Minibinder variants against a Hyphomicrobiales SCP2 domain-containing protein

Target sequence: MTPSPDATDDAVTRAFAGLPALLDEAPRLVARGRLLDCDCLIGPMARPFHAAIRAGRIVELAPSPVLMRSWRFSYRATPQAWSAYWQAEPKPGWHDLLALTKRGEAVLEGDLHPFMAHLQYFKDLLALPRQHFAAAVS

Starting binder sequence: GKRKKLRFRFRLTFEPGEDLKEIFKLFDREFESDNVVIVTLRYDVKEDVDEDEVREIARENMEQFGEDKLGEFEHEEIN

Predicted starting complex, target first:
Amino acid sequence: MTPSPDATDDAVTRAFAGLPALLDEAPRLVARGRLLDCDCLIGPMARPFHAAIRAGRIVELAPSPVLMRSWRFSYRATPQAWSAYWQAEPKPGWHDLLALTKRGEAVLEGDLHPFMAHLQYFKDLLALPRQHFAAAVS
Amino acid sequence: GKRKKLRFRFRLTFEPGEDLKEIFKLFDREFESDNVVIVTLRYDVKEDVDEDEVREIARENMEQFGEDKLGEFEHEEIN
């Protein structure tokens, strides 16, 4: 019943890879981040992406390895946590980015100022794959 | 271009019994009492950005805790 860990990791990686296109189709969300210019790491715990955000759009999303890229903050979570987070109606405790860090399923590190200053933007951004994720894994 | 740093402080008042230390664990915050917290948000924006526009974004971030919790907007400092 449960997909293998590798299958879950692959599905989560694909969901992140599609994130810039989803964001481009969400103009109200882009407008919410219009004052945000930030490089950050987002994604699966072991293989995050480097995202370059300018005026609320992801202008570049680079897959791991990301060792030669600078970033302000990193939000990484286990593939299982992302899978739970992206259910259409996620369970309490799995529905919120800060709940995931409290559970130990996500790690938030670095210079947290841009993340906290635009927290609603990042919550909405990282929830975008919820639109399609459950269908994609079935 | 040149950039500026803005700070916005919000006073939030909760019903007694909420665990404010846990709720605001990751925020730059100061507790006035068991049920009142002051949260500071910091922004680094281009010099020509309108402060009122930044204030809108800051308020939107704090509204996630409930508009009924958010007291009068506190003064901001520009550095």

All structures and binding changes here were computed, not measured, and reflect how a prediction model judged each variant's interface.

Design 1. The starting binder, the first reference, received p.Phe27Tyr and p.Leu41Thr. Its loop residue Phe27 had packed on target Met116, which Leu41 in strand 3 only grazed. With these swaps, the reference was predicted to be about matched as a binder, and it stayed in place. Tyr27 still lay on Met116, Thr41 made no steady contact, and binder Asn61 stopped packing on target His118. Keeping an aromatic ring at 27 probably preserved the contact there.

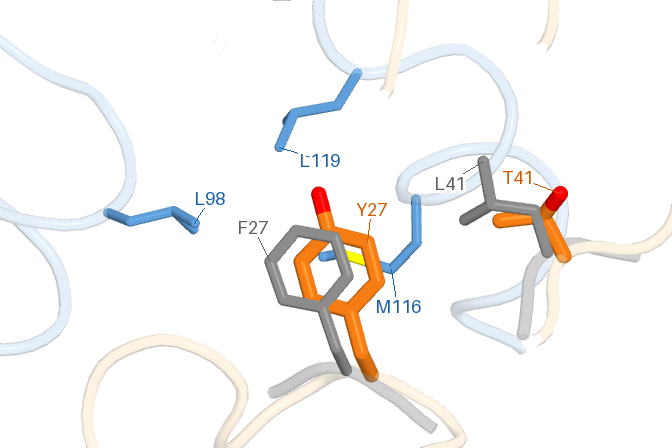
Swaps p.Phe27Tyr and p.Leu41Thr near target Leu98, Met116 and Leu119, with old side chains gray, new ones orange and target residues blue. In every panel, a dashed line is a polar contact in that particular model; the text follows the consensus of the predictions, so the two can differ.

Design 2. The swap p.Arg42Ser shortened a strand 3 residue that had packed on target His113. Relative to the reference, predicted binding persisted essentially unchanged, and the swap was not kept. Ser42 only brushed target His113 and Ala117, suggesting that the arginine had brought little net benefit.

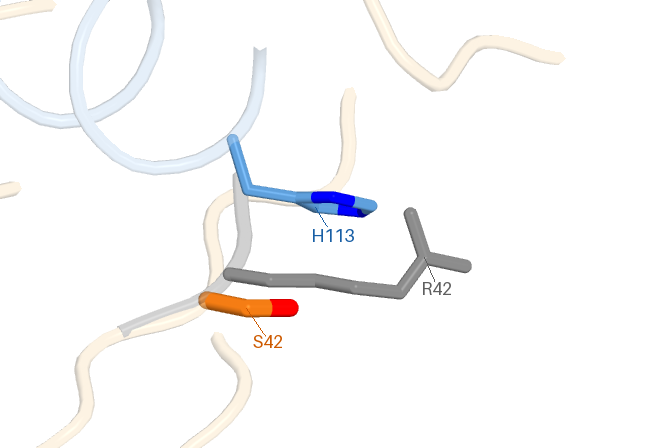
Swap p.Arg42Ser beside target His113.

Design 3. This design combined p.Arg3Glu, p.Tyr43Ala and p.Val49Thr. Arg3 in strand 1 had no steady partner, and loop residue Val49 packed on target Leu35. Tyr43 in strand 3 hydrogen-bonded to the backbone of target Ala117 and packed on Ala117 and His118. Put simply, the swaps were predicted to make the binder stick less tightly. No reliable pose emerged. Losing the tyrosine's ring and hydroxyl was a plausible cause, though it was not isolated.

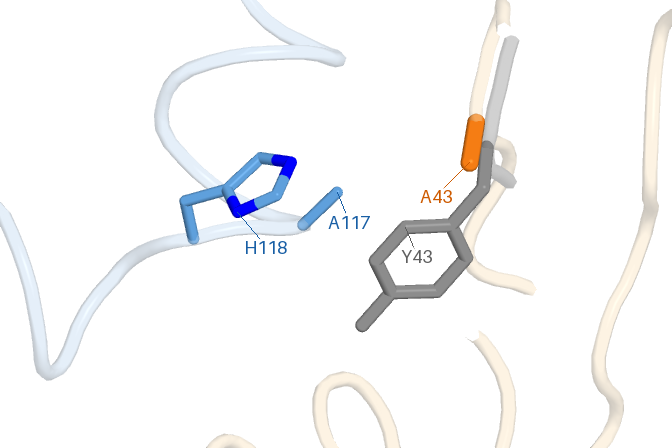
Swap p.Tyr43Ala beside target Ala117 and His118.

Design 4. On its own, p.Tyr43Ile replaced the tyrosine that met target Ala117 and His118. The predicted binding outlook was strongly negative, and the binder could not be placed with confidence. Isoleucine is hydrophobic but shorter, branched and without a hydroxyl, so the site seemed to need more than a nonpolar side chain.

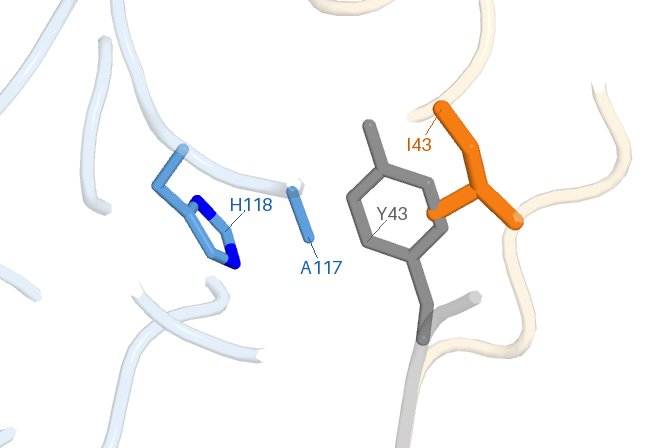
Swap p.Tyr43Ile, laid onto the earlier design's pose, with target Ala117 and His118.

Design 5. Here p.Glu22Asp shortened a helix 1 residue that packed on target Lys102, and p.Tyr43Arg replaced the ring against target Ala117 and His118. Modelling suggested far poorer binding, with no dependable pose. Arginine's length and hydrogen-bond donors apparently could not stand in for tyrosine, although Asp22 may have contributed.

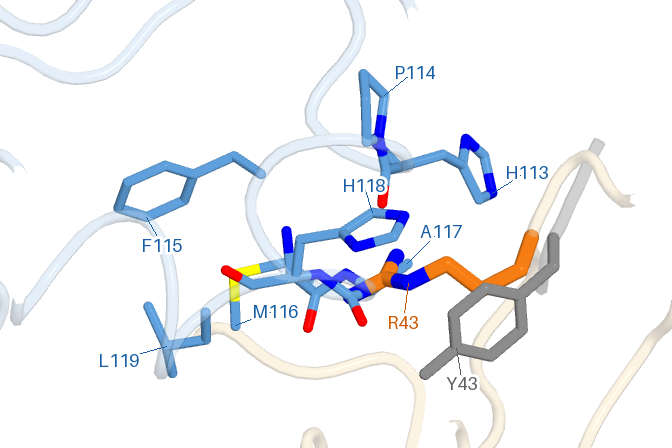
Swap p.Tyr43Arg, laid onto the earlier design's pose, with target residues His113 through Leu119.

Design 6. The swaps were p.Glu22Arg, p.Arg42Lys and p.Glu53Leu. Glu22 had touched target Lys102 and Arg42 target His113, while Glu53 in helix 2 packed on target Arg34 and Leu35 and formed a salt bridge with Arg34. Against this combination, the reference remained the better predicted binder. The pose was uncertain, but removing acids beside two basic target residues may have spoiled the charge match.

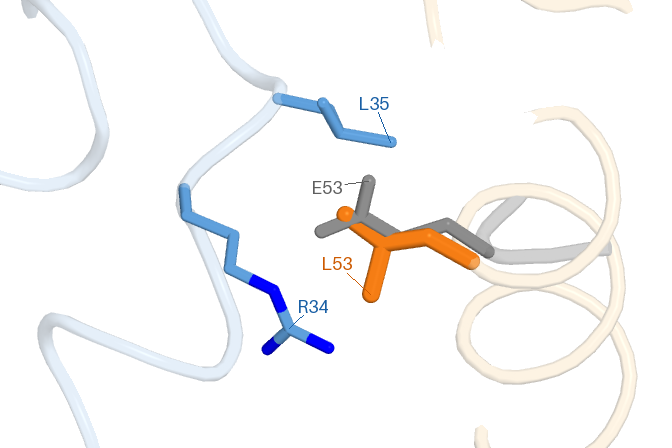
Swap p.Glu53Leu beside target Arg34 and Leu35.

Design 7. This design paired p.Phe27Tyr, at the contact with target Met116, and p.Arg42Glu, at the contact with target His113. Predicted binding improved greatly, and the design became the reference. Both residues kept their partners. Binder Arg3 gained a salt bridge with target Asp37, and binder Asp28 a hydrogen bond to His113. Binder Glu60 lost its salt bridge with target Arg32, and binder Asn61 its contacts with target His118 and the Leu119 backbone. An acid may suit the surroundings of His113 better than arginine, but neither swap was tested alone.

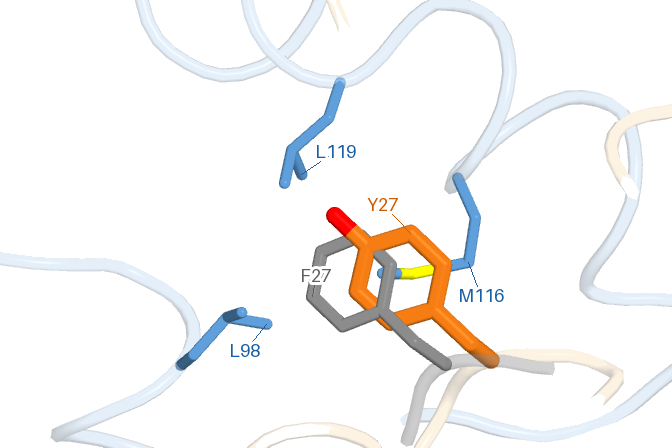
Swap p.Phe27Tyr with target Leu98, Met116 and Leu119.

Design 8. The swap p.Asn61Thr altered a helix 2 residue that, in the new reference, hydrogen-bonded to the backbone of target Met116 and Ala117. In the model, this made the binder stick less tightly. Thr61 hardly reached either residue, though binder Glu60 regained its salt bridge with target Arg32. Threonine was probably too short to replace the amide's backbone bonds.

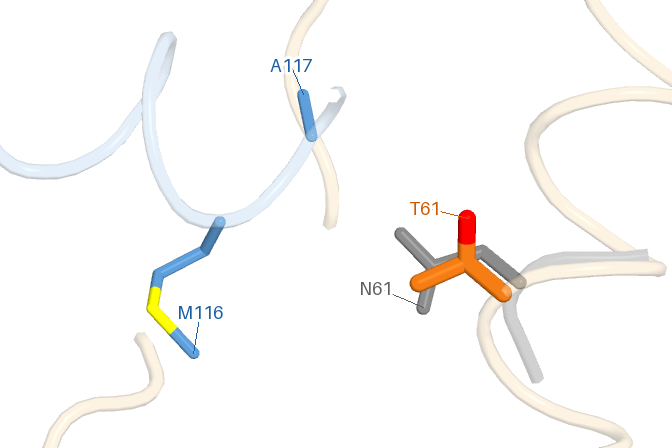
Swap p.Asn61Thr beside target Met116 and Ala117.

Design 9. The swaps p.Tyr27Leu and p.Leu41Phe replaced a ring that packed on target Met116 and a leucine that skimmed Met116 and Ala117. The computed outlook for binding was strongly negative, and no trustworthy pose was found. Leu27 may have covered the methionine poorly, or Phe41 may have crowded the interface.

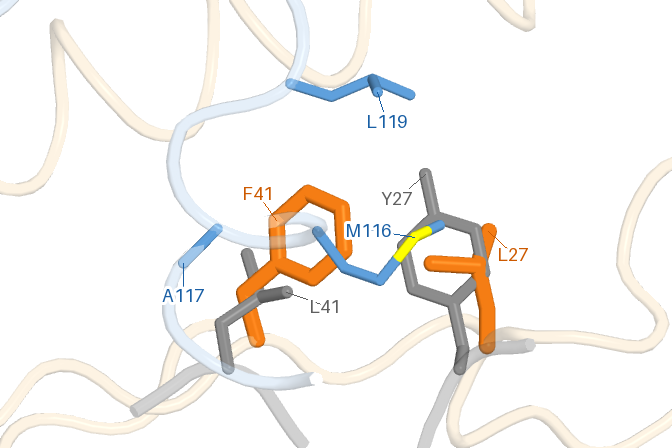
Swaps p.Tyr27Leu and p.Leu41Phe with target Met116, Ala117 and Leu119.

Design 10. This design carried p.Leu26Asp and p.Tyr27Phe in the binder's loop, where Leu26 had packed on target Leu98 and Met116, and Tyr27 on Met116. The prediction suggested poorer binding. Asp26 kept only Met116, and binder Asp28 lost its hydrogen bond to target His113. Phe27 added target Leu119, and binder Asn61 gained contacts with target His118 and Leu119. A charge on a nonpolar patch was a likely cost, though the missing hydroxyl at 27 could also have mattered.

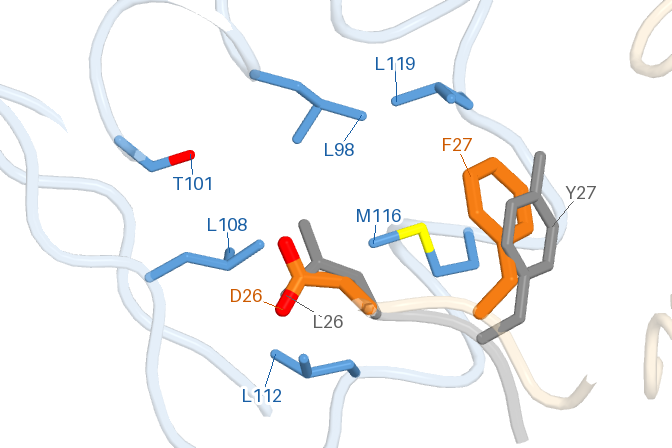
Swaps p.Leu26Asp and p.Tyr27Phe with target Leu98, Thr101, Leu108, Leu112, Met116 and Leu119.

Design 11. The swaps p.Arg3Gln and p.Asp44Ala neutralized two strand residues that formed salt bridges, Arg3 with target Asp37 and Asp44 with target Arg72. The reference was predicted to be by far the better binder. Gln3 only grazed Asp37 and Ala44 only grazed target Leu35, while binder Glu60 paired with target Arg32 again. The lost salt bridges probably explained the drop, in unknown shares.

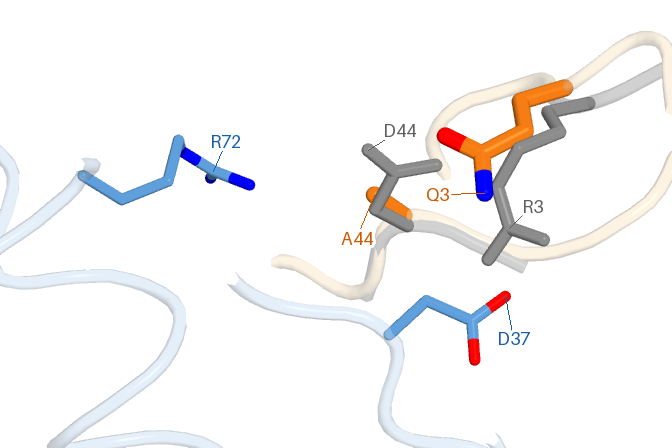
Swaps p.Asp44Ala and p.Arg3Gln with target Asp37 and Arg72.

Design 12. The single swap p.Leu26Tyr enlarged the loop residue lying on target Leu98 and Met116. Relative to the reference, modelled binding improved, and the swap was carried forward. Tyr26 kept both partners and also reached target Thr101, Leu108 and Leu112. The larger ring evidently covered more of this mostly hydrophobic patch.

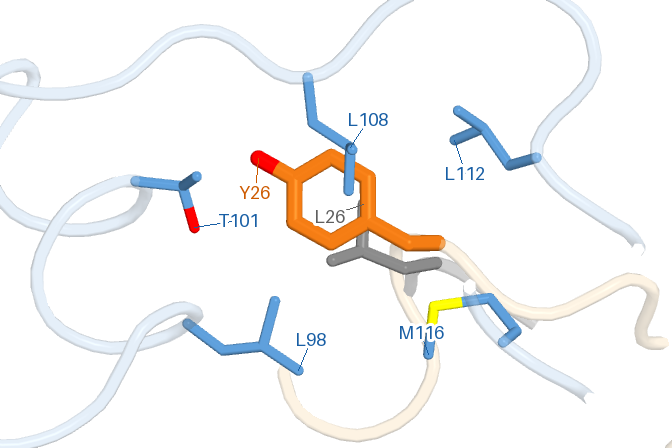
Swap p.Leu26Tyr with target Leu98, Thr101, Leu108, Leu112 and Met116.

Design 13. Here p.Glu42Lys reversed the charge against target His113, and p.Glu53Gln neutralized the partner of target Arg34. In short, the binder was expected to stick far less tightly. Lys42 still packed on His113 and added a hydrogen bond to it through the backbone, while Gln53 held Arg34 by a hydrogen bond only. Binder Asp44 lost its salt bridge with target Arg72, binder Arg3 stopped packing on target Asp37, and binder Glu60 rejoined target Arg32. The added positive charge probably suited this basic surface poorly.

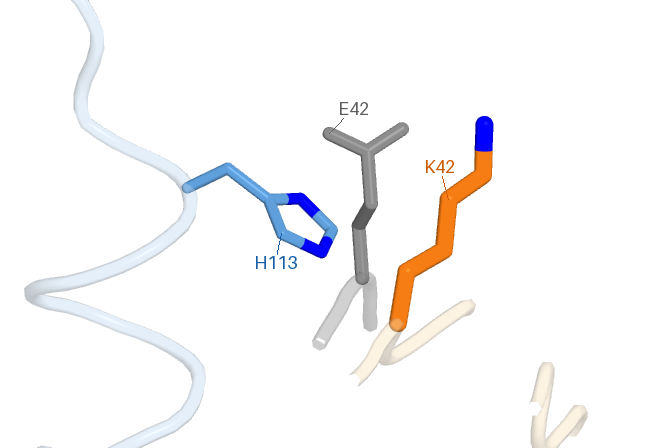
Swap p.Glu42Lys beside target His113.

Design 14. This design combined p.Glu42His, p.Tyr43Gln and p.Ile57Tyr. Glu42 had touched target His113, Tyr43 target Ala117 and His118, and Ile57 in helix 2 target Leu35. The predicted binding outlook was strongly negative. His42 stayed on His113, but binder Asp28 lost its hydrogen bond there, and Gln43 scarcely met Ala117 or His118. Tyr57 packed on Leu35 and His118 and hydrogen-bonded to His118 and the backbone of target Arg32. These gains apparently could not offset the losses, of which Tyr43 was the leading suspect.

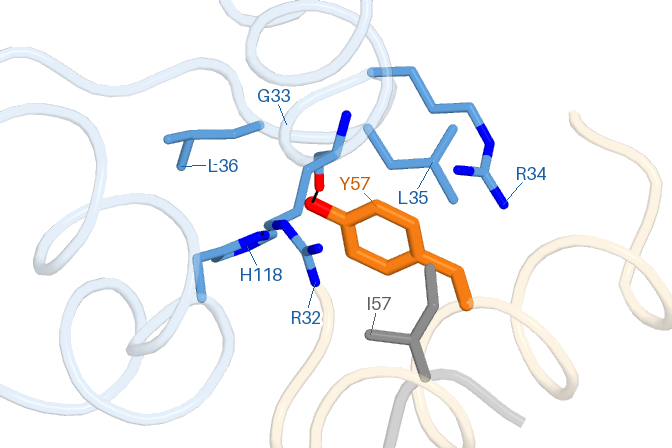
Swap p.Ile57Tyr with target Arg32 through Leu36 and His118.

Design 15. The swap p.Ile23Glu changed a helix 1 residue with no steady target contact. Modelling suggested about the same binding, and the reference stood. Glu23 found no partner either, which probably explained the indifference.

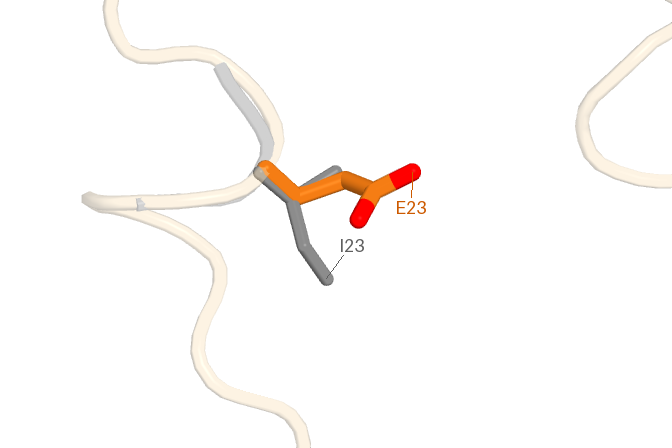
Swap p.Ile23Glu, with no target residue close enough to be drawn.

Design 16. The swaps were p.Tyr26Asp, p.Tyr27Phe and p.Glu42Arg. Tyr26 had covered the patch around target Leu98, Tyr27 touched target Met116, and Glu42 touched target His113. The reference remained much the better predicted binder. Asp26 retained only target Leu108 and Met116. Phe27 added target Leu119, and Arg42 hydrogen-bonded to His113, but binder Asp28 and Asp44 lost their bonds to target His113 and Arg72. Binder Glu60 and Asn61 regained earlier contacts. Undoing design 7 while putting a charge on the hydrophobic patch probably compounded the damage.

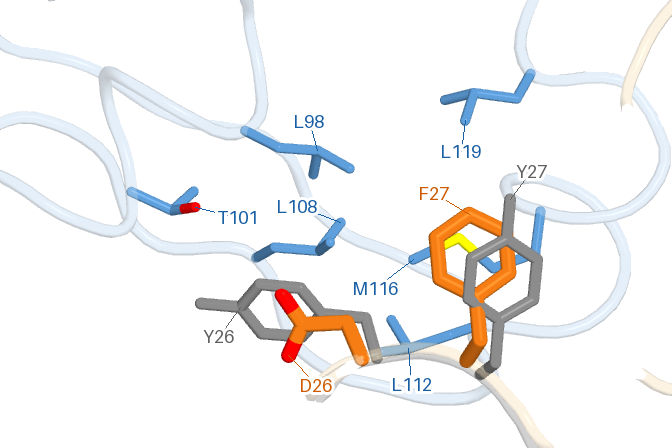
Swaps p.Tyr26Asp and p.Tyr27Phe with target Leu98, Thr101, Leu108, Leu112, Met116 and Leu119.

Design 17. This design paired p.Arg3Lys with p.Glu22Leu. Arg3 had both packed on target Asp37 and formed a salt bridge with it, and Glu22 had packed on target Lys102. Computed binding deteriorated. Lys3 kept the salt bridge without the packing, and Leu22 still touched Lys102. Either arginine's broader contact or the negative charge near Lys102 may have been missed.

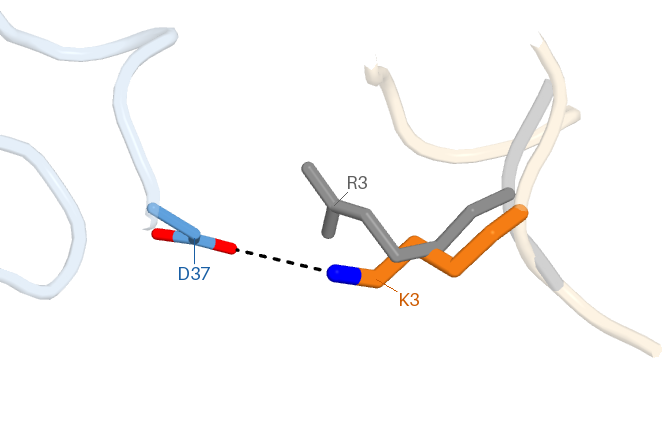
Swap p.Arg3Lys beside target Asp37.

Design 18. The swaps were p.Tyr43Met, p.Ile57Trp and p.Gln64Phe. Tyr43 had held target Ala117 and His118, Ile57 packed on target Leu35, and Gln64 in helix 2 brushed target Leu119. Together they were predicted to make the binder stick less tightly. Met43 shifted to Leu35, and Phe64 packed on target Gln120. Trp57 packed on target Arg34, Leu35 and His118 and hydrogen-bonded to the Arg32 backbone. Despite other new contacts, binder Glu22 left target Lys102, and binder Tyr26 left target Leu108 and Leu112. The new bulk, or the loss of Tyr43, may have shifted the binder.

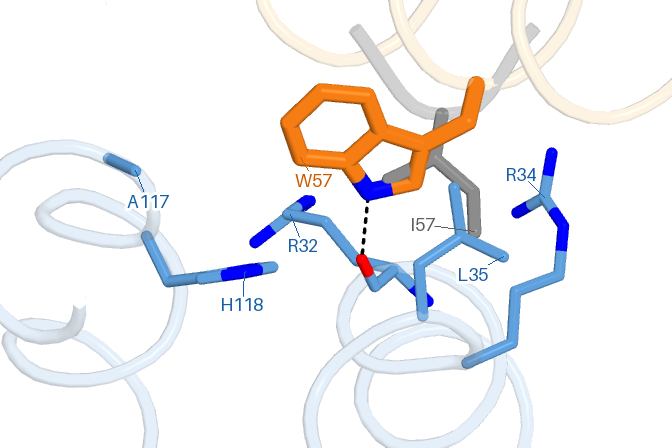
Swap p.Ile57Trp, with the old binder laid onto the new pose, and target Arg32, Arg34, Leu35, Ala117 and His118.

Design 19. This design combined p.Ile23Glu, p.Ile57Ala and p.Gln64Glu. Ile23 had no steady partner, Ile57 packed on target Leu35, and Gln64 brushed target Leu119. The predicted binding outlook was positive, and the design became the reference. Neither Glu23 nor Glu64 made steady contact, Ala57 only grazed Leu35, and binder Glu42 gained a hydrogen bond to target His113. The contacts explained little of the gain. Since p.Ile23Glu alone had been neutral, less bulk at 57 or the extra negative charge may have helped.

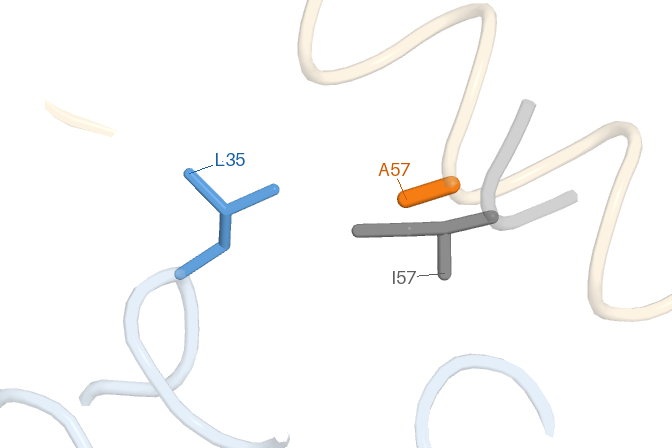
Swap p.Ile57Ala beside target Leu35.

Design 19 was the best overall, with a confidently modelled interface and far better predicted binding than the start. It carried p.Ile23Glu, p.Leu26Tyr, p.Phe27Tyr, p.Arg42Glu, p.Ile57Ala and p.Gln64Glu.

Final binder sequence: GKRKKLRFRFRLTFEPGEDLKEEFKYYDREFESDNVVIVTLEYDVKEDVDEDEVREAARENMEEFGEDKLGEFEHEEIN

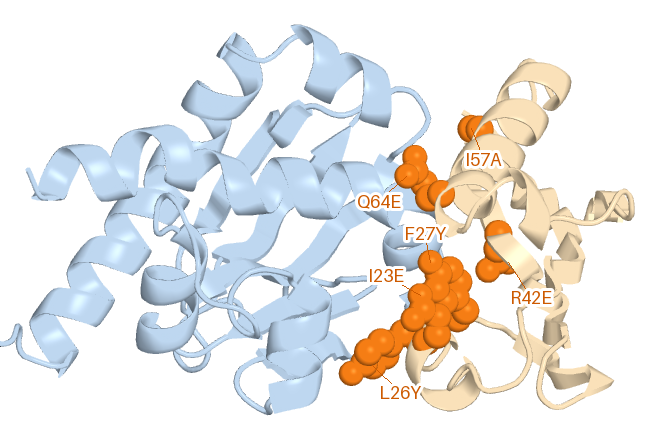
The whole final complex, with the target pale blue, the binder pale orange and side chains that differ from the start as orange spheres.

The predictions favored a binder with aromatic rings and backbone-directed hydrogen bonds at its center. Single swaps supported Tyr43 against target Ala117 and His118, Asn61 on the backbone of target Met116 and Ala117, and Tyr26 on target Leu98, Leu108, Leu112 and Met116, finally with a hydrogen bond to Thr101. Binder Tyr27 added another ring on Met116, and binder Val54 packed on target Leu35.

Around that center they favored matched charges, although this evidence came from combined swaps or modelled contacts. Binder Arg3 paired with target Asp37, while the binder's acids met basic or polar target residues: Glu22 at Lys102, Asp28 and Glu42 at His113, Asp44 at Arg72, and Glu53 at Arg34.

The predictions argued against replacing binder Tyr43, shortening Asn61, putting aspartate at 26, removing those salt bridges or returning a positive charge to 42. Large rings at binder position 57 added contacts but appeared only in designs predicted to bind worse, and the salt bridge from binder Glu60 to target Arg32 appeared dispensable.